The target is adenylate kinase from Pentapetalae.

Target sequence: MAALTRLLKPSSISFLFTRSLSTTTTAAAVISDIESEHPNFSDPKSSRNFQWVFLGCPGVGKGTYASRLSNLLGVPHIATGDLVREELSSSGPLSHQLAEIVNQGKLVSDEIIFNLLSKRLEVGESKGESGFILDGFPRTIRQAEILDEVTEIDLVVNLKLREDVLVEKCLGRRICSQCGKGFNVASINAKAENGRPGMSMAPLLPPQHCASKLITRADDTEQVVKERLRVYYEKSQPVEDFYKSQGKLMEFDLPGGIPESWPKLLEALNLDDYEVKRSAVA

Starting minibinder sequence: MSSKESKKKLKKYLKKLEDLLINYSFEDAAEEIEDLVKELMKLLKKSDFSEEIKSLIREILVDFTLFKQYLEDEHREEVQSIVKRLRKIIQ

Co-folded model of the target and the binder:
């Protein structure tokens, strides 16, 4: 048990304890109890914790890659939105406070997000989870600095896609007016340019019963999409620089859709052998 | 849910919300969407909806809050999907 990888740094327990009125003594005690038990240390393949962050602009498909890696590595895909939704629906200790924030139209503070994340990592540690893939957080350099005090991030994967392809994907976005599910009718066949390889991406077509019911949002125009990308890059740069300065940032240029990109992402992550071993179930 | 009036209000608010999310930019519709979200919260507190319906309303509120905070399309798309599902359930 003490050989199980820690998801929370020991110093973060003191940090959380001093910042929370709800006292985190119970959390510290649980972690201490886990540390004191060493009945069955097993070096699980000398596995370093897979404590990863995924970054990527809107439309790059970040969640799909994060979910696939989560399944391959056997670690949870932790998305910030899911933490908030789960706490509110589960009547957790922050549920009432979150309901008030949502009801008043206020923003969810960094402190609340970190409390939810820390609680999720505590639960995961007690269940023997050996890592995580974090999605949607951090989004600011302040959040990145606090995250670094709470846990140790091993790798930050920054998924990148050519802007012209991103624009075309966004323009291809469709919504079924009946079920509300999203689809994408763009069939990408971008040609190689100097310094940029060509790429292709298959569309995400609806099932037959949705095909005649597709609508396009007013926001899915080239002008709106380009402005959103500009704002994203402006806000994401400090976070990327923070992790780059630590030697933890991996830039990955997506060479195409999932069939083309997935094997190359695994190769870049040195996970080729993992796919043979784990994906036989998928 | 025994109250026809609560169900009628919910249908009306969801139809308005879907229209605003599809046919207007968020910047142009933000105040009106926020007012509808507040009305949904009032309705959630005052009605005897099933737990399934209440849960979906809470998810709308959460995903809208996250969309407002981060301006990412994934949260907006989730709101749209949930609104459509909920409208089907309360037909």
């Amino acid at each position: 048990m003490a050989a199980l990888t820690r998801l929370l740094k020991p110093s973060s327990i003191s940090f959380l304890f001093t910042r929370s009125l709800s006292t985190t003594t119970t959390a510290a005690a649980v972690i201490s109890d886990i540390e004191s038990e060493h009945p069955n240390f097993s070096d699980p393949k000398s596995s370093r914790n897979f404590q990863w962050v995924f970054l990527g602009c809107p439309g790059v498909g970040k969640g799909t890659y994060a979910s696939r890696l989560s399944n391959l590595l056997g670690v949870p895909h932790i998305a910030t939105g899911d933490l908030v939704r789960e706490e509110l629906s589960s009547s957790g200790p922050l549920s009432h406070q979150l309901a008030e924030i949502v009801n008043q139209g206020k923003l969810v503070s960094d402190e609340i997000i970190f409390n939810l994340l820390s609680k999720r990592l505590e639960v995961g540690e007690s269940k023997g989870e050996s890592g995580f893939i974090l999605d949607g957080f951090p989004r600011t350099i302040r959040q990145a600095e606090i995250l670094d005090e709470v846990t140790e991030i091993d790798l930050v994967v920054n998924l990148k896609l050519r802007e012209d392809v991103l624009v075309e994907k966004c323009l291809g976005r469709r919504i079924c007016s009946q079920c509300g599910k999203g689809f994408n009718v763009a069939s990408i066949n971008a040609k190689a340019e100097n310094g940029r390889p060509g790429m292709s991406m298959a569309p995400l077509l609806p099932p037959q019963h949705c095909a005649s019911k597709l609508i396009t949002r007013a926001d899915d125009t080239e002008q709106v999409v380009k402005e959103r990308l500009r704002v994203y890059y402006e806000k994401s740069q400090p976070v990327e620089d923070f992790y780059k300065s630590q030697g933890k940032l991996m830039e990955f240029d997506l060479p195409g859709g999932i069939p083309e990109s997935w094997p190359k992402l695994l190769e870049a992550l040195n996970l080729d052998d993992y796919e043979v071993k784990r994906s036989a179930v998928a | 849910m025994s109250s026809k009036e609560s169900k009628k209000k919910l249908k009306k608010y969801l139809k308005k919300l879907e229209d605003l999310l599809i046919n207007y930019s968020f910047e142009d519709a933000a105040e009106e969407i926020e007012d509808l979200v507040k009305e949904l919260m009032k309705l959630l507190k005052k009605s005897d909806f099933s737990e399934e319906i209440k849960s979906l309303i809470r998810e709308i509120l959460v995903d809208f809050t996250l969309f407002k905070q981060y301006l990412e399309d994934e949260h907006r798309e989730e709101v749209q999907s949930i609104v459509k599902r909920l409208r089907k359930i309360i037909q």

All structures and binding outcomes here come from computation, not measurement.

## Mutant 1: Q69W

Q69, in binder helix 3, lies against target L107 and V108 and hydrogen-bonds to the V108 backbone. Q69W is expected to reduce affinity sharply. No reliable binding pose emerges, perhaps because the bulky ring cannot fit or reproduce that bond.

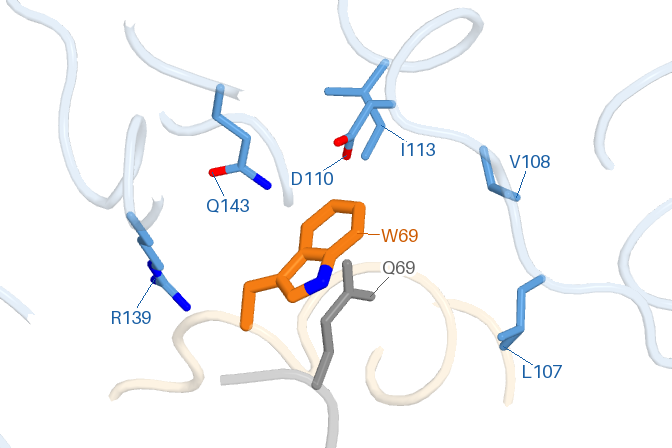
Q69W near target L107 and V108, with the old side chain gray, the new one orange and target residues blue. Each close-up shows one of several predicted models, with close polar atoms joined by dashes; the description keeps to bonds found in a majority of the models.

## Mutant 2: Y24V, R76N

Binder loop residue Y24 grazes target A218 and D219, while R76 in helix 4 forms a salt bridge with D219 and rests against target R217. Predicted binding is essentially unchanged. V24 brushes A218 and N76 brushes R217. Relief from repulsion by target R217 and R228 may offset the lost bridge.

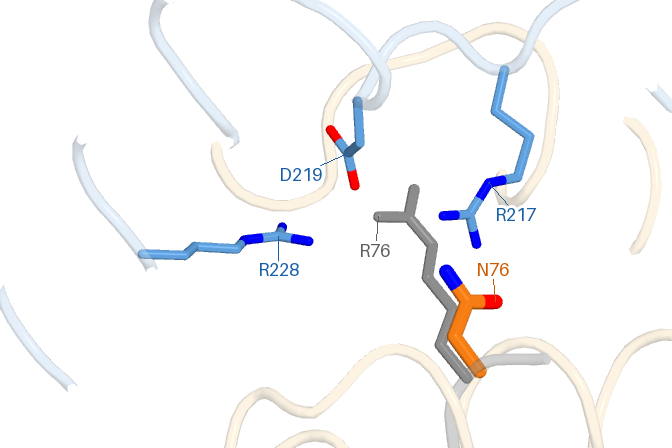
R76N with target R217, D219 and R228.

## Mutant 3: D73Y, R85L

In binder helix 4, D73 forms salt bridges with target R173, R217 and R228; the binder's own R85 has no steady contact. This mutant is far inferior by the score and has no dependable pose. Removing the acid from an arginine cluster is the likelier cause, though neither mutation is tested alone.

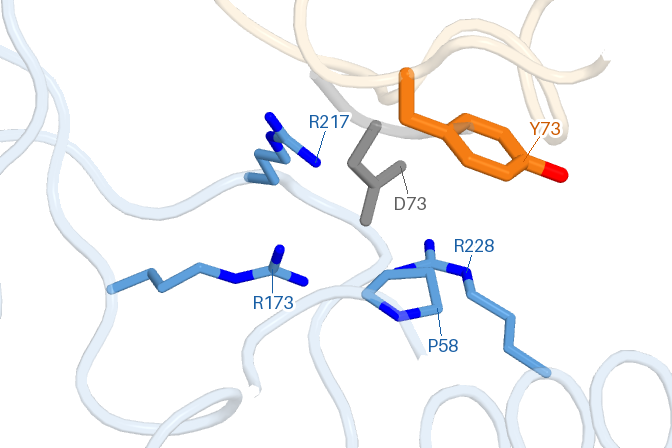
D73Y with target R173, R217 and R228.

## Mutant 4: K84S

K84, in binder helix 4, lies along target residues 177–180 and hydrogen-bonds to the S177 backbone. Affinity is expected to stay about level. Serine touches only target C179, suggesting that the lysine's contacts add little overall.

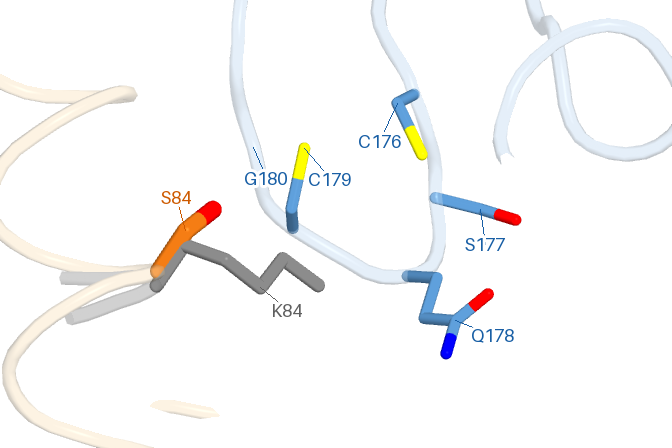
K84S beside target S177 through G180.

## Mutant 5: L61V, E77R, K88A

Binder L61, in helix 3, contacts target V102. In helix 4, E77 pairs with target R173 and R217, and K88 has no steady partner. The score hardly moves. V61 still reaches V102, while R77 faces R173's like charge. Binder E27 replaces D73 in pairing with target R228, but why the charge reversal is tolerated is unclear.

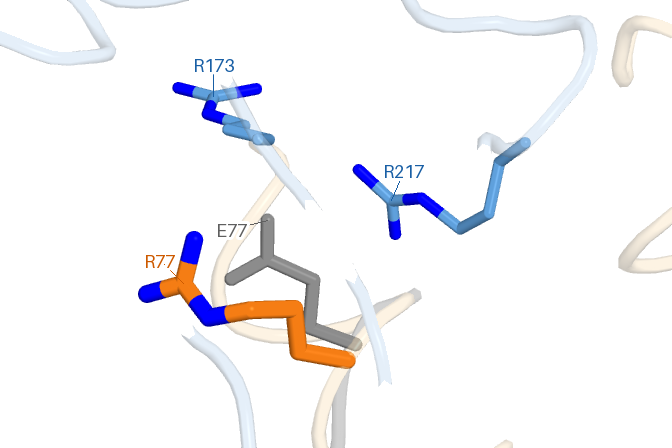
E77R with target R173 and R217.

## Mutant 6: K45E, L66R, R76F

Binder K45, in helix 2, grazes target N103; L66, in helix 3, sits against target G81; and R76 bridges to target D219. Together the mutations are predicted to diminish binding, and the pose becomes uncertain. Placing a charge in the snug L66 site may contribute.

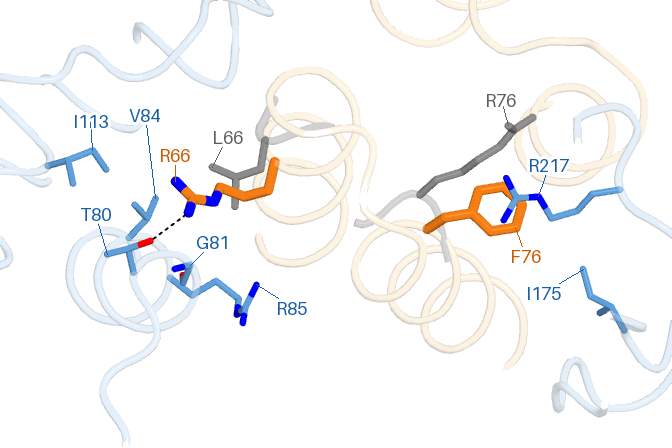
L66R and R76F with target G81, V84, R85 and R217.

## Mutant 7: H75Y

H75, in binder helix 4, only skims target R85 and R139. H75Y is expected to enhance affinity and becomes the current lead. Tyrosine hydrogen-bonds to R139, probably because it reaches farther than histidine.

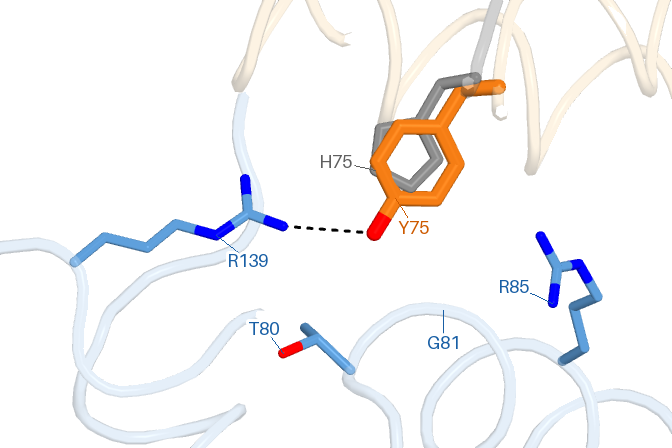
H75Y with target R85 and R139.

## Mutant 8: R76Q

Binder R76 pairs with target D219 while lying near target R217 and R228. Against the current lead, R76Q is predicted to diminish binding greatly. Glutamine hydrogen-bonds to R217, but the bridge disappears, along with backbone hydrogen bonds from binder I22 to target A218 and binder F26 to D219. Since mutant 2 tolerates losing the bridge, this wider loosening may be the cause.

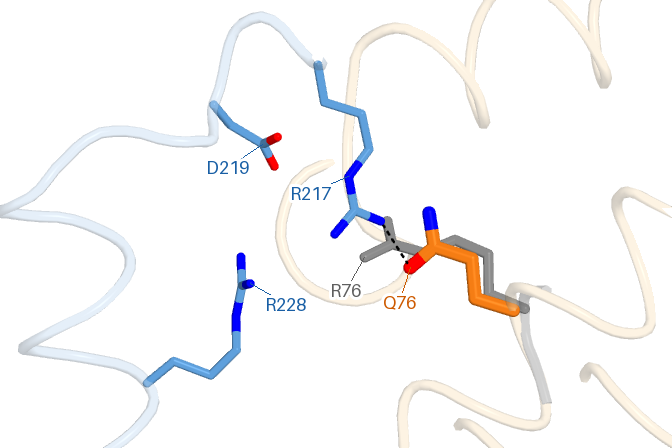
R76Q with target R217, D219 and R228.

## Mutant 9: I22V, L61F

I22, in binder helix 1, contacts target I215 and shares a backbone hydrogen bond with target A218; binder L61 meets target V102. The pair is inferior by the score. Both positions keep their partners, while binder M41 loses target N103. These contacts do not clearly explain the decline.

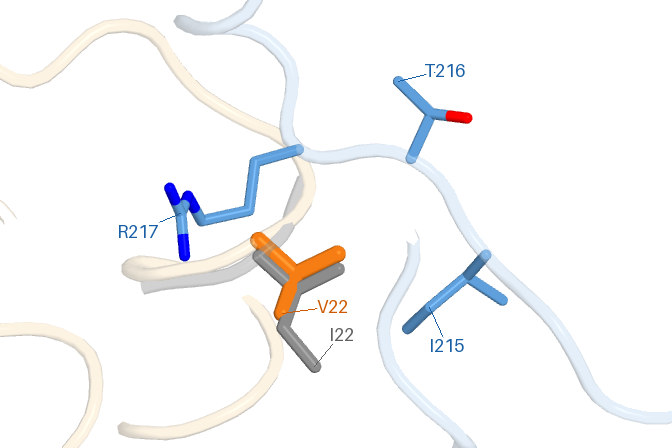
I22V with target I215, T216 and R217.

## Mutant 10: N23L, Q69S

N23, in binder helix 1, grazes target A218, and binder Q69 engages target L107 and V108. Little change in affinity is expected. L23 remains peripheral, while S69 gives up the packing but keeps the hydrogen bond to V108's backbone, which may be what matters here.

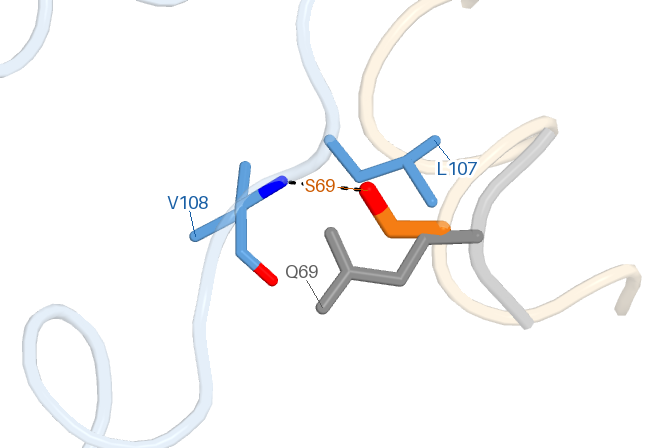
Q69S with target L107 and V108.

## Mutant 11: S25K

Binder loop residue S25 lightly touches target A218 and D219. S25K scores about the same as the current lead. Lysine also brushes target Q223 but forms no salt bridge with D219, which may explain the indifference.

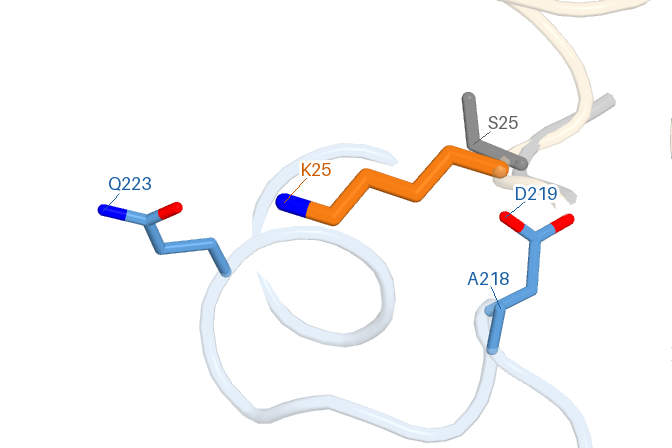
S25K with target A218, D219 and Q223.

## Mutant 12: E78R, Q80Y, S81F

In binder helix 4, E78 and S81 lack steady contacts, and Q80 skims target I175 and R217. The combination is predicted to boost binding and becomes the current lead. Y80 now covers target I175 and G180, F81 covers G180 and K181, and R78 lies against target R85 despite their like charges. The added aromatic packing plausibly helps, though no mutation is isolated.

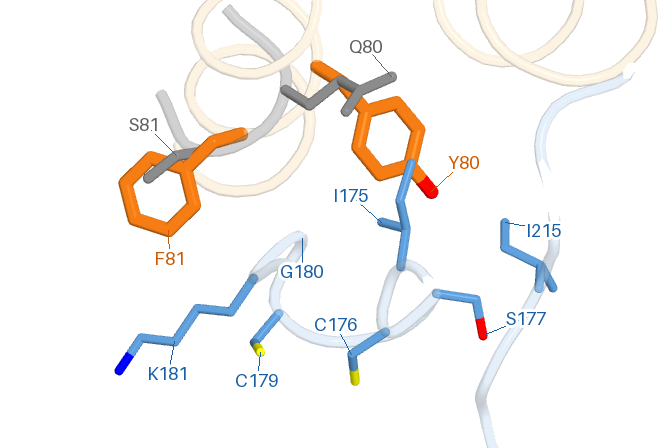
Q80Y and S81F with target I175, G180 and K181.

## Mutant 13: M41G, E72Y, Y80L

Binder M41, in helix 2, contacts target V102 and N103; loop residue E72 pairs with target R139; and Y80 covers target I175 and G180. These mutations are expected to reduce affinity. Y72 hydrogen-bonds to R139 and touches target P58 and K62, but the salt bridge and binder Y75's bond to R139 vanish. G41 barely reaches N103, and L80 keeps only I175. The losses apparently outweigh the gains.

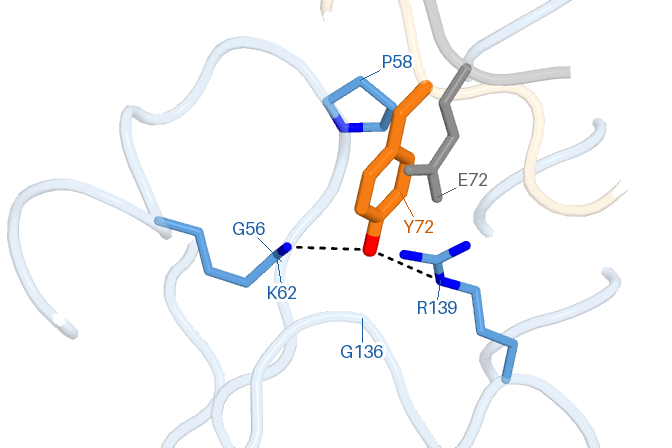
E72Y with target P58, K62 and R139.

## Mutant 14: E34Q, M41F

In binder helix 2, E34 has no steady partner, and M41 lies against target V102 and N103. This mutant is superior by the score and becomes the current lead. Q34 settles against target G105, and F41 against A99 and N103. A neutral amide and a broad ring may suit this uncharged patch; either could be responsible.

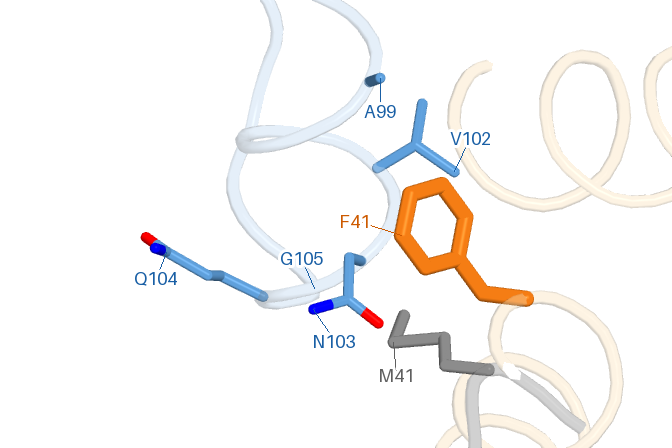
M41F with target A99, V102 and N103.

## Mutant 15: Q34L, D63W, L66H

Binder Q34 contacts target G105, while in helix 3, D63 forms a salt bridge with target R85 and L66 meets target G81. A large drop in affinity is expected. L34 and W63 scarcely touch the former partners, and H66 hydrogen-bonds to target T80 and contacts V84 and I113. Binder K68 and Q69 lose their hydrogen bonds to the target backbone, suggesting that helix 3 sits less well.

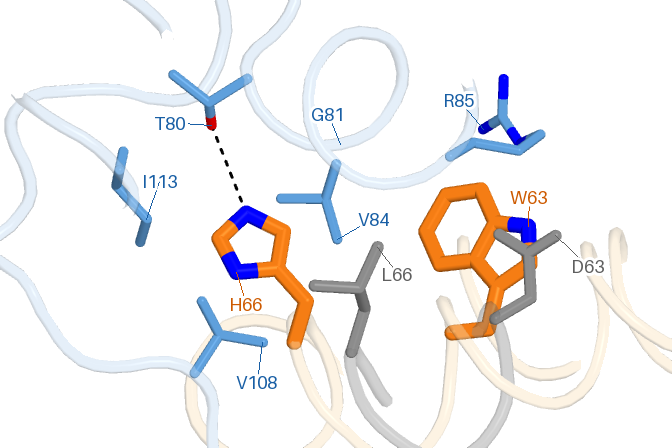
D63W and L66H with target T80, V84, R85 and I113.

## Mutant 16: Q69F

Binder Q69 touches target L107 and V108 and hydrogen-bonds to the latter's backbone. Q69F is predicted to diminish binding. Phenylalanine retains only L107. Taken with the tryptophan and serine results, this suggests the position needs a modestly sized hydrogen-bonding side chain.

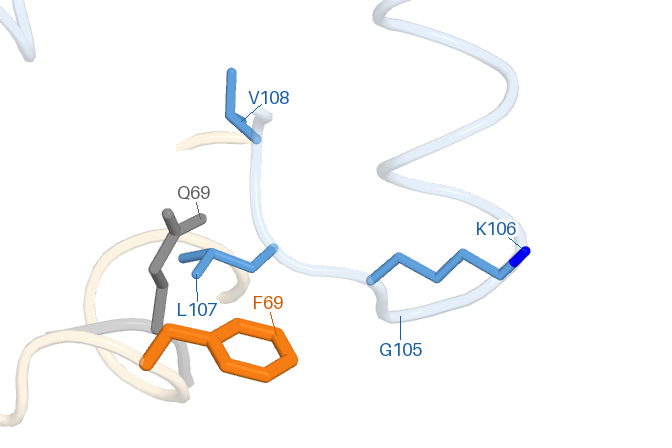
Q69F with target L107 and V108.

## What the target wants

The best design is mutant 14, which carries E34Q, M41F, H75Y, E78R, Q80Y and S81F. It is far superior to the start by the score, and its interface is confidently predicted.

Final sequence: MSSKESKKKLKKYLKKLEDLLINYSFEDAAEEIQDLVKELFKLLKKSDFSEEIKSLIREILVDFTLFKQYLEDEYRERVYFIVKRLRKIIQ

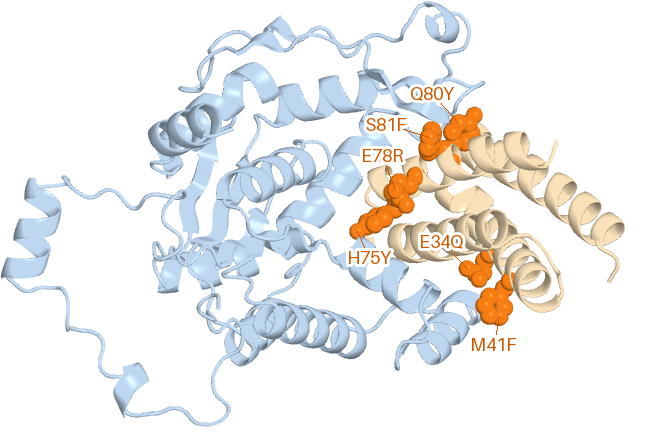
The final complex, with the target pale blue, the binder pale orange and side chains that differ from the start as orange spheres.

The predictions favor a polar core: glutamine or serine at binder position 69 to bond with the target's V108 backbone, and tyrosine at 75 for target R139, the one gain traced to a single mutation. They also favor keeping binder acids D63, E72 and D73 opposite the target's arginines, although each is replaced only alongside other mutations. Arginine is the safest choice at binder position 76.

Around this core, the favored design uses aliphatic binder residues I22, L61, V62 and L66 for packing. It adds aromatics at 80 and 81 over target I175, G180 and K181, and Q34 and F41 against target G105, A99 and N103. Binder positions 23–25, 77 and 84 tolerate the substitutions tried.

The predictions argue against aromatics at 69, glutamine at 76 and, more tentatively, charged or polar residues at 66, as well as changes that cost the binder its hydrogen bonds to the target's backbone.